Mutating a nanobody against a Serratia DUF7480 protein

The target was a DUF7480 domain-containing protein from Serratia, possibly a single domain of it: MKKILLLFIPLFISGCPMGDKVNLRPAKATVAGSKICIFVDRNDMEREESLLKVAIWQYGNDNYDYEKSYVNTPVALEPGKCVPGVDEYDFIPGEGYSIIVSTPLHPYEAGFIVWKRGEEVVLESN

The starting nanobody, numbered sequentially along its chain, was: QVQLAESGGGLVQPGGSLRLSCSASGGLGGALYVGWYRQAPGKQRELVASIYLVVGDKTNYADSVKGRFTISRDNVEKRVYLEMNNLKPEDTAVYYCNAYIGFRNYWGQGTQVTVSS

Co-folded model of the target and the binder:
């Protein structure tokens, strides 16, 4: 029973089964000027949207480590541009992170591990 | 390593109520959403209810349970509940908690709900 259930779970998860119900979409991460930049590609957006919240979770922590709301300070989520507020967070080299960018239509998620190679910040994708 | 645990299942008469609880080892930190699925004998697993945990606790329900079931979360206890009211024999199934945390889906082992007179 339990082994059969585990086999079912991986097979059904290959396409993000809960994503359609909450309309989860991908976000991406890059490095710009030694800062981590989170952005959403135009192709992943249905239309122009308002930014509601950015949340940063360091893998293993009991809570989100950083949350910033834009409900009272209207900001557009602009395709391909760095989401404001992420540059306020001090990422720790060697740690993994999940970043949620929320809009009324979609949550967008990026994940990565932060490394330093000398003075250069490098991201390893999940 | 995240492990989900369901509780609150059991045998109940038609029209009765049950409350299922889902918890995670290490809490639900970083969870994007939590869902309840069910699987009856001879049927495929189906979504019953889900809750989006990042902004405004948005909820979704299967049509067959709307108005009878309520999903909610307790931010203090880091638990997600499924309140099941006016239970019917067709609600008989194994109920599974599912959580999406850090690009991974986690599943509990299931709790049996049996609605029979």
């Amino acid at each position: 029973m339990k082994k059969i259930l585990l086999l079912f779970i991986p097979l059904f998860i290959s396409g993000c089964p809960m994503g359609d119900k909450v309309n989860l979409r991908p976000a991406k991460a890059t490095v710009a000027g030694s800062k981590i930049c989170i952005f959403v590609d135009r192709n992943d957006m249905e239309r122009e949207e308002s930014l509601l919240k950015v949340a940063i979770w360091q893998y293993g922590n009991d809570n989100y480590d950083y949350e910033k709301s834009y409900v009272n300070t209207p900001v557009a989520l602009e395709p391909g541009k760095c989401v404001p507020g992420v540059d306020e967070y001090d990422f720790i080299p060697g740690e993994g992170y999940s970043i949620i960018v929320s809009t009324p239509l979609h949550p967008y998620e990026a994940g990565f591990i932060v490394w330093k190679r000398g003075e250069e910040v490098v991201l390893e994708s999940n | 390593q995240v492990q989900l645990a369901e509780s609150g299942g059991g045998l109940v008469q038609p029209g009765g109520s049950l409350r299922l609880s889902c918890s995670a080892s290490g809490g639900l930190g970083g969870a994007l959403y939590v869902g309840w699925y069910r699987q009856a004998p001879g049927k495929q697993r189906e979504l019953v209810a889900s809750i989006y945990l990042v902004v405004g606790d948005k909820t979704n329900y299967a049509d067959s349970v709307k108005g009878r079931f309520t999903i909610s979360r307790d931010n203090v206890e880091k638990r997600v509940y499924l309140e099941m009211n006016n239970l019917k024999p067709e609600d008989t199934a194994v109920y599974y908690c599912n959580a999406y945390i850090g690009f991974r889906n986690y599943w509990g082992q299931g709790t049996q709900v049996t609605v029979s007179s």

All structures and effects on binding described here are a prediction model's presumably reasonable guesses, and none was measured.

With G30Y and Y33N, the first step, the modelled complex seemed more loosely bound. In the starting nanobody, the G30 backbone hydrogen-bonded to target Y64, and Y33 rested against target M18 and V22. The variant could not be placed reliably, so neither CDR1 mutation could be singled out.

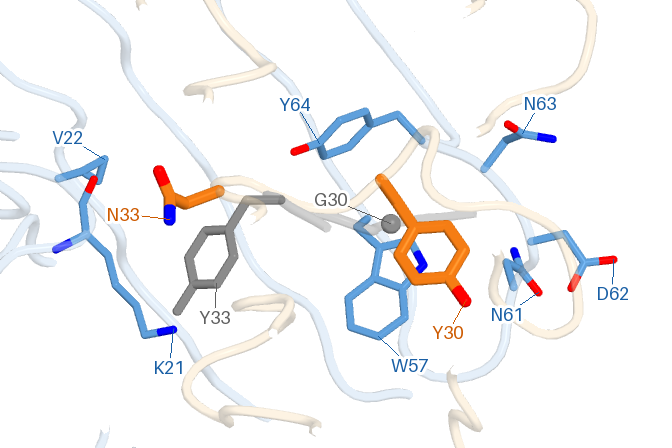
G30Y and Y33N are shown with old side chains in gray, new ones in orange, and target residues including V22 and Y64 in blue. Throughout, dashed lines are the polar contacts of just the one model drawn; the text counts only contacts that most of the models share.

Y33E and G102R, when placed in the current lead, still the starting design, shifted predicted binding very unfavorably. Y33 had covered target M18 and V22, while G102 in CDR3 grazed target W57 and E109. No dependable pose emerged, though a charge at position 33 may have suited its nonpolar neighbors poorly.

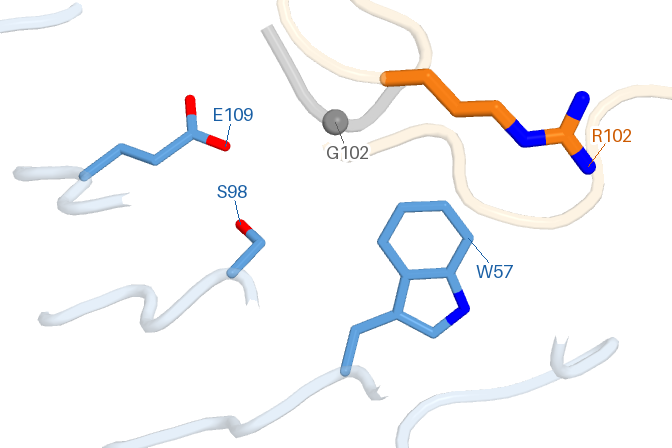
G102R is shown with target W57, S98 and E109.

Between the current lead and the Y52L and V54L variant, the better predicted binder was the variant. In CDR2, the nanobody's L52 kept target V22 but lost P107. L54 retained the backbone hydrogen bond to target K53 and the contact with Y64, and also reached target I100, perhaps burying more hydrophobic surface. Both mutations were carried forward.

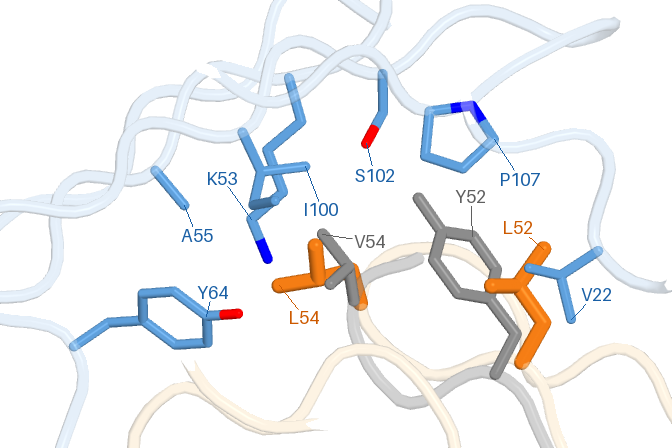
Y52L and V54L are shown with target V22, K53, Y64, I100 and P107.

With Y33R and Y100E, the modelled complex seemed far more loosely bound. Y33 had lain against target M18, G19 and V22, hydrogen-bonding to the G19 backbone, while Y100 touched target L24 and hydrogen-bonded to E109. The new pose was uncertain, but glutamate beside target E109 would plausibly be repelled.

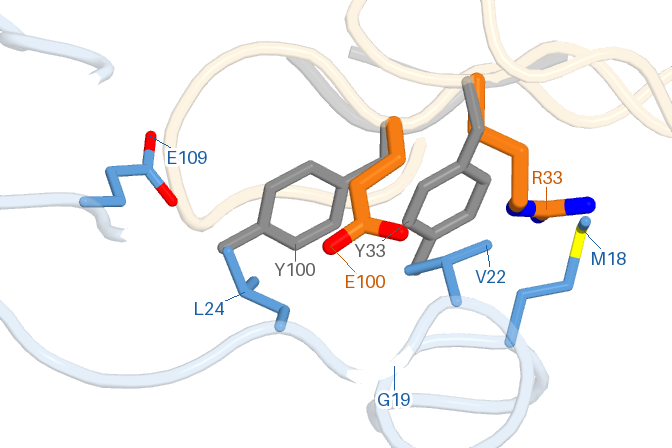
Y33R and Y100E are overlaid on the earlier pose with target M18, V22, L24 and E109.

L52F and Y100K, introduced into the current lead, sharply weakened predicted binding. They replaced the leucine on target V22 and the tyrosine on target L24 and E109, and left no trustworthy pose. Lysine could in principle pair with that glutamate, but any such attraction was apparently insufficient.

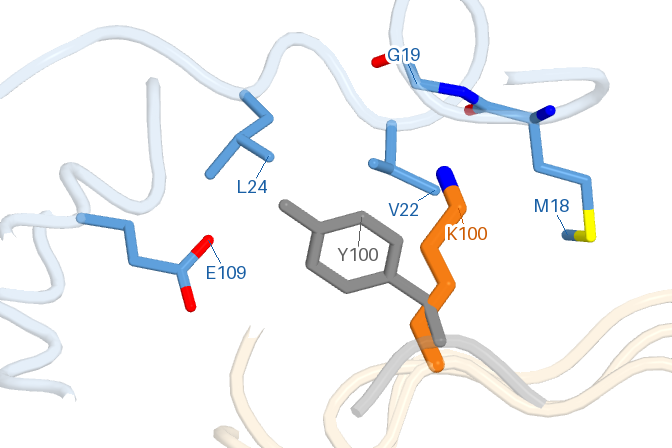
Y100K is overlaid on the earlier pose with target L24 and E109.

Of the current lead and the A31V and F103R variant, the better predicted binder was the lead, by far. V31 preserved a backbone hydrogen bond to target Y64. F103 had lain along the target strand at E109, A110 and G111, whereas arginine touched target L24 and formed a salt bridge with E109. The pose moved, and Y100 lost target L24. The ion pair may have been a poor substitute for a flat ring covering small residues.

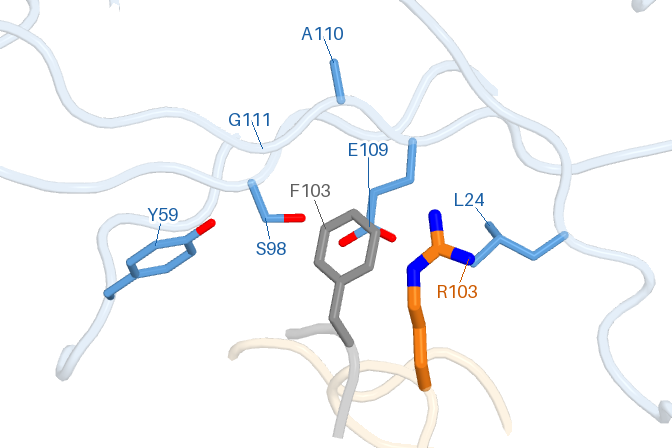
F103R is shown with target L24, E109, A110 and G111.

With G29K and V34N, the modelled complex seemed much more loosely bound. A hydrogen bond between the backbones of G29 and target D62 gave way to lysine contacts with target N61 and D62. The nanobody shifted, and Y100 lost its packing against target E109. Neither residue at position 34 consistently touched the target, so asparagine may instead have disturbed the nanobody's own core.

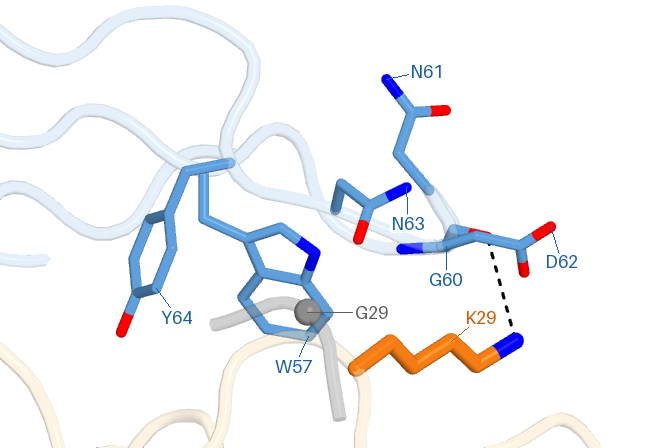
G29K is shown with target N61, D62 and N63.

Y33L and Y100F, placed in the current lead, shifted predicted binding very unfavorably. The tyrosines had hydrogen-bonded to the target's G19 backbone and to its E109, respectively, and both replacements lacked a hydroxyl. No pose was reliable, but hydrophobicity alone seemed inadequate at one or both positions.

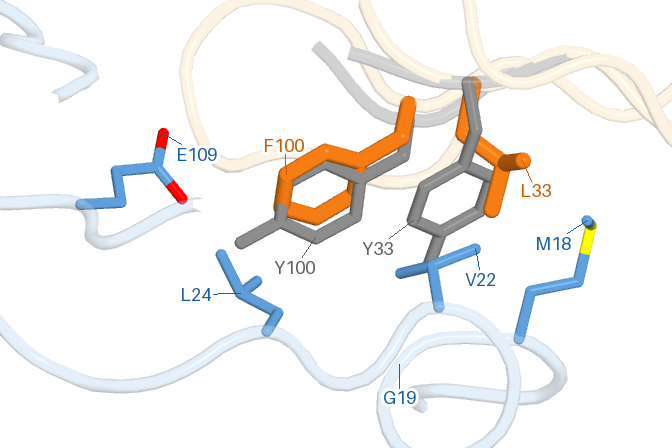
Y33L and Y100F are overlaid on the earlier pose with target G19, V22, L24 and E109.

Between the current lead and the V55I and I101A variant, predicted binding favored the variant. V55 had touched only target K53, while the longer isoleucine added target L52 and S102, possibly improving the fit. A101 still met target W57 despite its smaller size. CDR1 traded backbone hydrogen bonds along the target's N61 to Y64 loop, and framework Y37 gained a bond to the target's M18 backbone. Both mutations were kept.

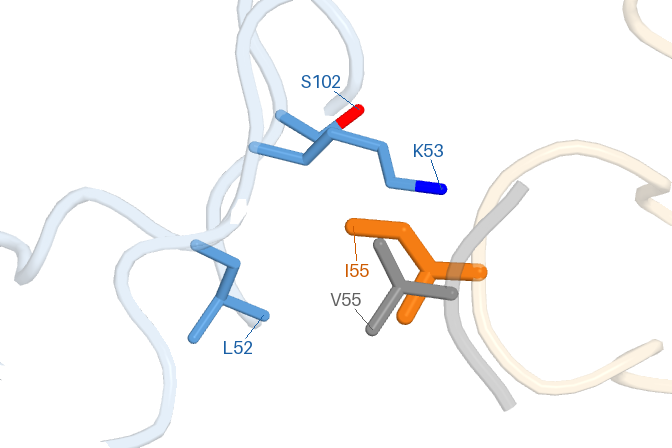
V55I is shown with target L52, K53 and S102.

With L32K and I55N, the modelled complex seemed far more loosely bound, and in a different pose. L32 had occupied a hydrophobic patch formed by target L24, I100 and P107, but lysine lay against target Y59 and E109. Position 55 left target L52, K53 and S102 and only brushed S125 and N126. Polar side chains probably could not sustain the original packing.

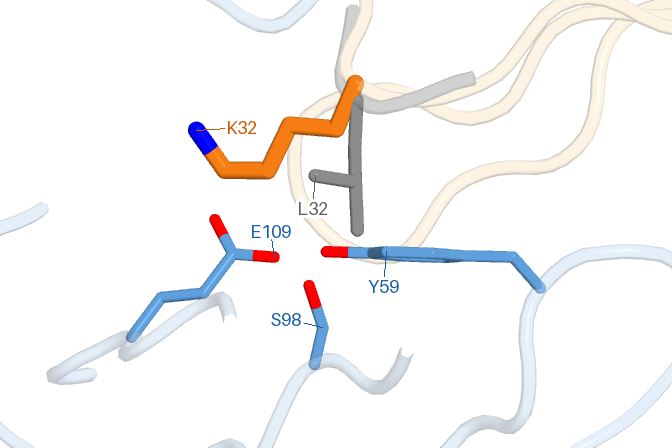
L32K is shown with target Y59, S98 and E109, the old binder overlaid on the new pose.

G30F and G35D, added to the current lead, shifted predicted binding favorably. In place of glycine's backbone bond to target Y64, F30 settled against target W57 and D62, bonding backbone to backbone with the latter. Position 35, formerly just grazing target M18, made a salt bridge with target K21. The pose adjusted, and Y33 gained target K21, L24 and a hydrogen bond to the V22 backbone. Aromatic packing and charge pairing may each have helped, and both mutations were carried forward.

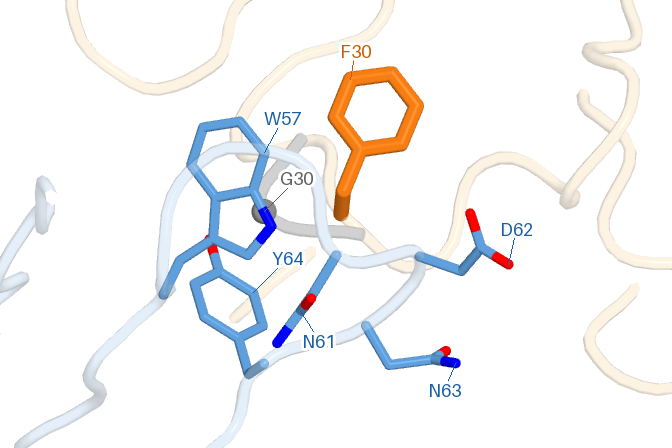
G30F is shown with target W57, D62 and Y64.

Of the current lead and the G26K and A101M variant, the better predicted binder was the lead. K26 made fuller contact with target D62, and M101 extended beyond target W57 to Y64 and I100. However, Y33 lost target L24, P107 and its V22 backbone bond, which may have outweighed the local gains.

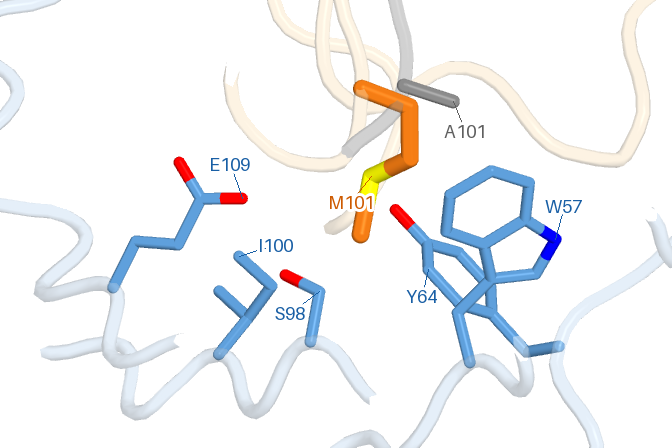
A101M is shown with target W57, Y64 and I100.

With I55V and A101V, the modelled complex seemed much more loosely bound. V55 kept target K53 but lost target L52, while V101, like alanine, touched target W57. The pose moved, costing F30 and Y33 their bonds to the backbones of target D62 and V22. Even small size changes apparently altered how the nanobody was seated.

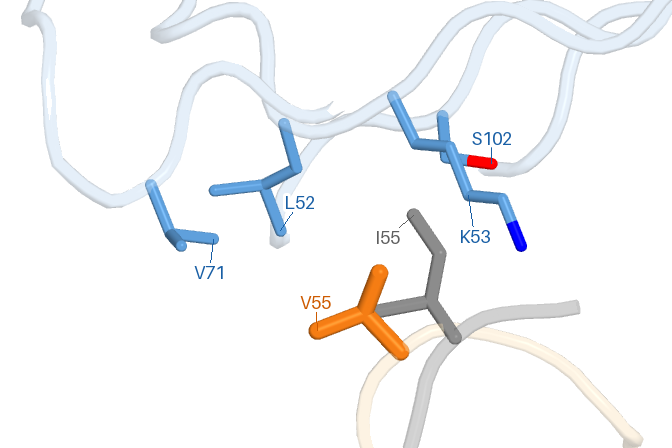
I55V is shown with target L52, K53 and S102.

L32K and G102P, placed in the current lead, greatly weakened predicted binding. L32 had rested on target I100, and the G102 backbone had hydrogen-bonded to target E109. Without a credible pose the cause remained uncertain, but lysine is costly to bury, and proline has no backbone NH to donate.

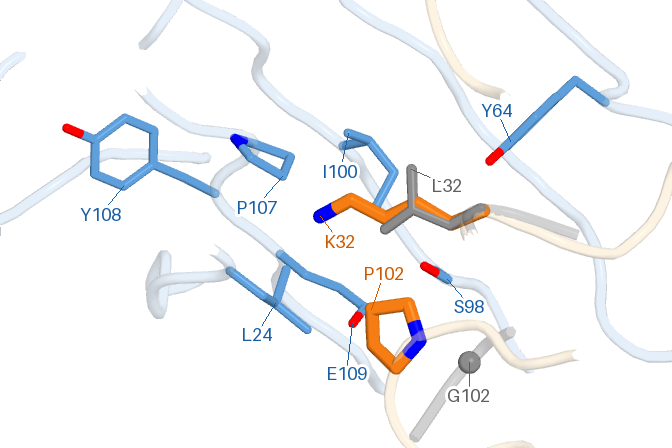
L32K and G102P are overlaid on the earlier pose with target I100, P107 and E109.

Between the current lead and the G26P and L52Y variant, predicted binding favored the lead. P26 met target D62 more fully than glycine had. Y52 kept leucine's contact with target P107, adding target V22 and a hydrogen bond to S102. Yet Y33 again lost target L24, P107 and the V22 bond, suggesting that the two rings competed for space.

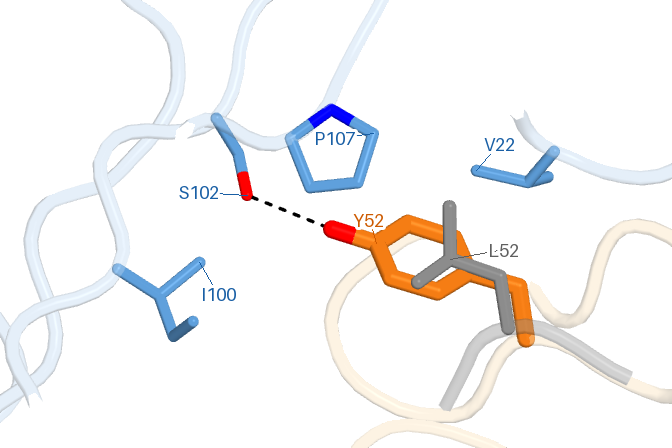
L52Y is shown with target V22, S102 and P107.

With D35G and L54P, the modelled complex seemed more loosely bound. Glycine gave up the salt bridge to target K21. Proline retained target Y64 and the backbone bond to K53, but lost leucine's packing against target K53, A55 and I100. Either loss could have been responsible.

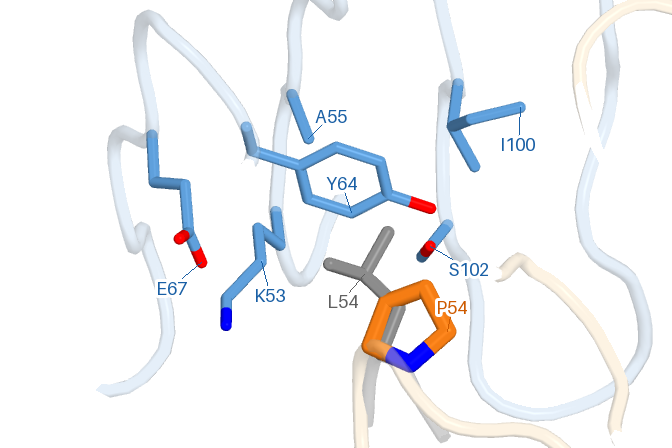
L54P is shown with target K53, A55, Y64 and I100.

G29R and F30V, introduced into the current lead, shifted predicted binding unfavorably. R29 hydrogen-bonded to target N63, which glycine had only skimmed. V30 kept target W57 but exchanged target D62 for N63 and a backbone bond to Y64. Y33 once more lost target L24, P107 and the V22 bond, so changes here may have spread along CDR1.

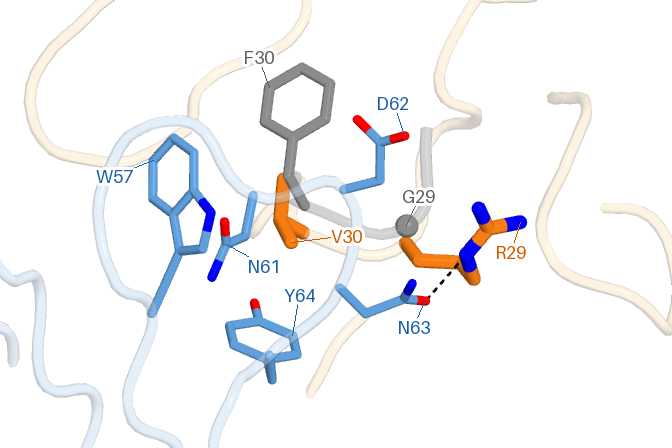
G29R and F30V are shown with target W57, D62, N63 and Y64.

The best design overall, predicted to bind far better than the start and modelled with a confident interface, carried G30F, G35D, Y52L, V54L, V55I and I101A: QVQLAESGGGLVQPGGSLRLSCSASGGLGFALYVDWYRQAPGKQRELVASILLLIGDKTNYADSVKGRFTISRDNVEKRVYLEMNNLKPEDTAVYYCNAYAGFRNYWGQGTQVTVSS

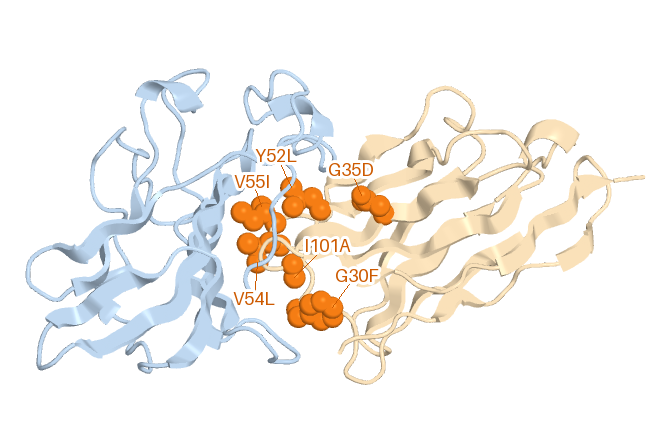
The final complex is shown with the target in pale blue, the nanobody in pale orange, and side chains that differ from the start as orange spheres.

Because mutations came in pairs, preferences at single positions remained inferences. The predictions favored hydrophobic cover for the target's strands: F30 on target W57, L32 and L54 on target I100, I55 on target L52 and K53, and F103 over target E109 to G111. They also favored tyrosines that both packed and hydrogen-bonded, Y33 along target K21 to L24 and Y100 at target E109, together with an acidic D35 facing target K21.

In the nanobody, the favored combination kept leucine at 52, a small alanine at 101 and glycine at 102. The predictions argued against charges at 32, 33, 100 or 103, against shortening 54 or 55, and against gaining local contacts at the expense of Y33's hold on the target.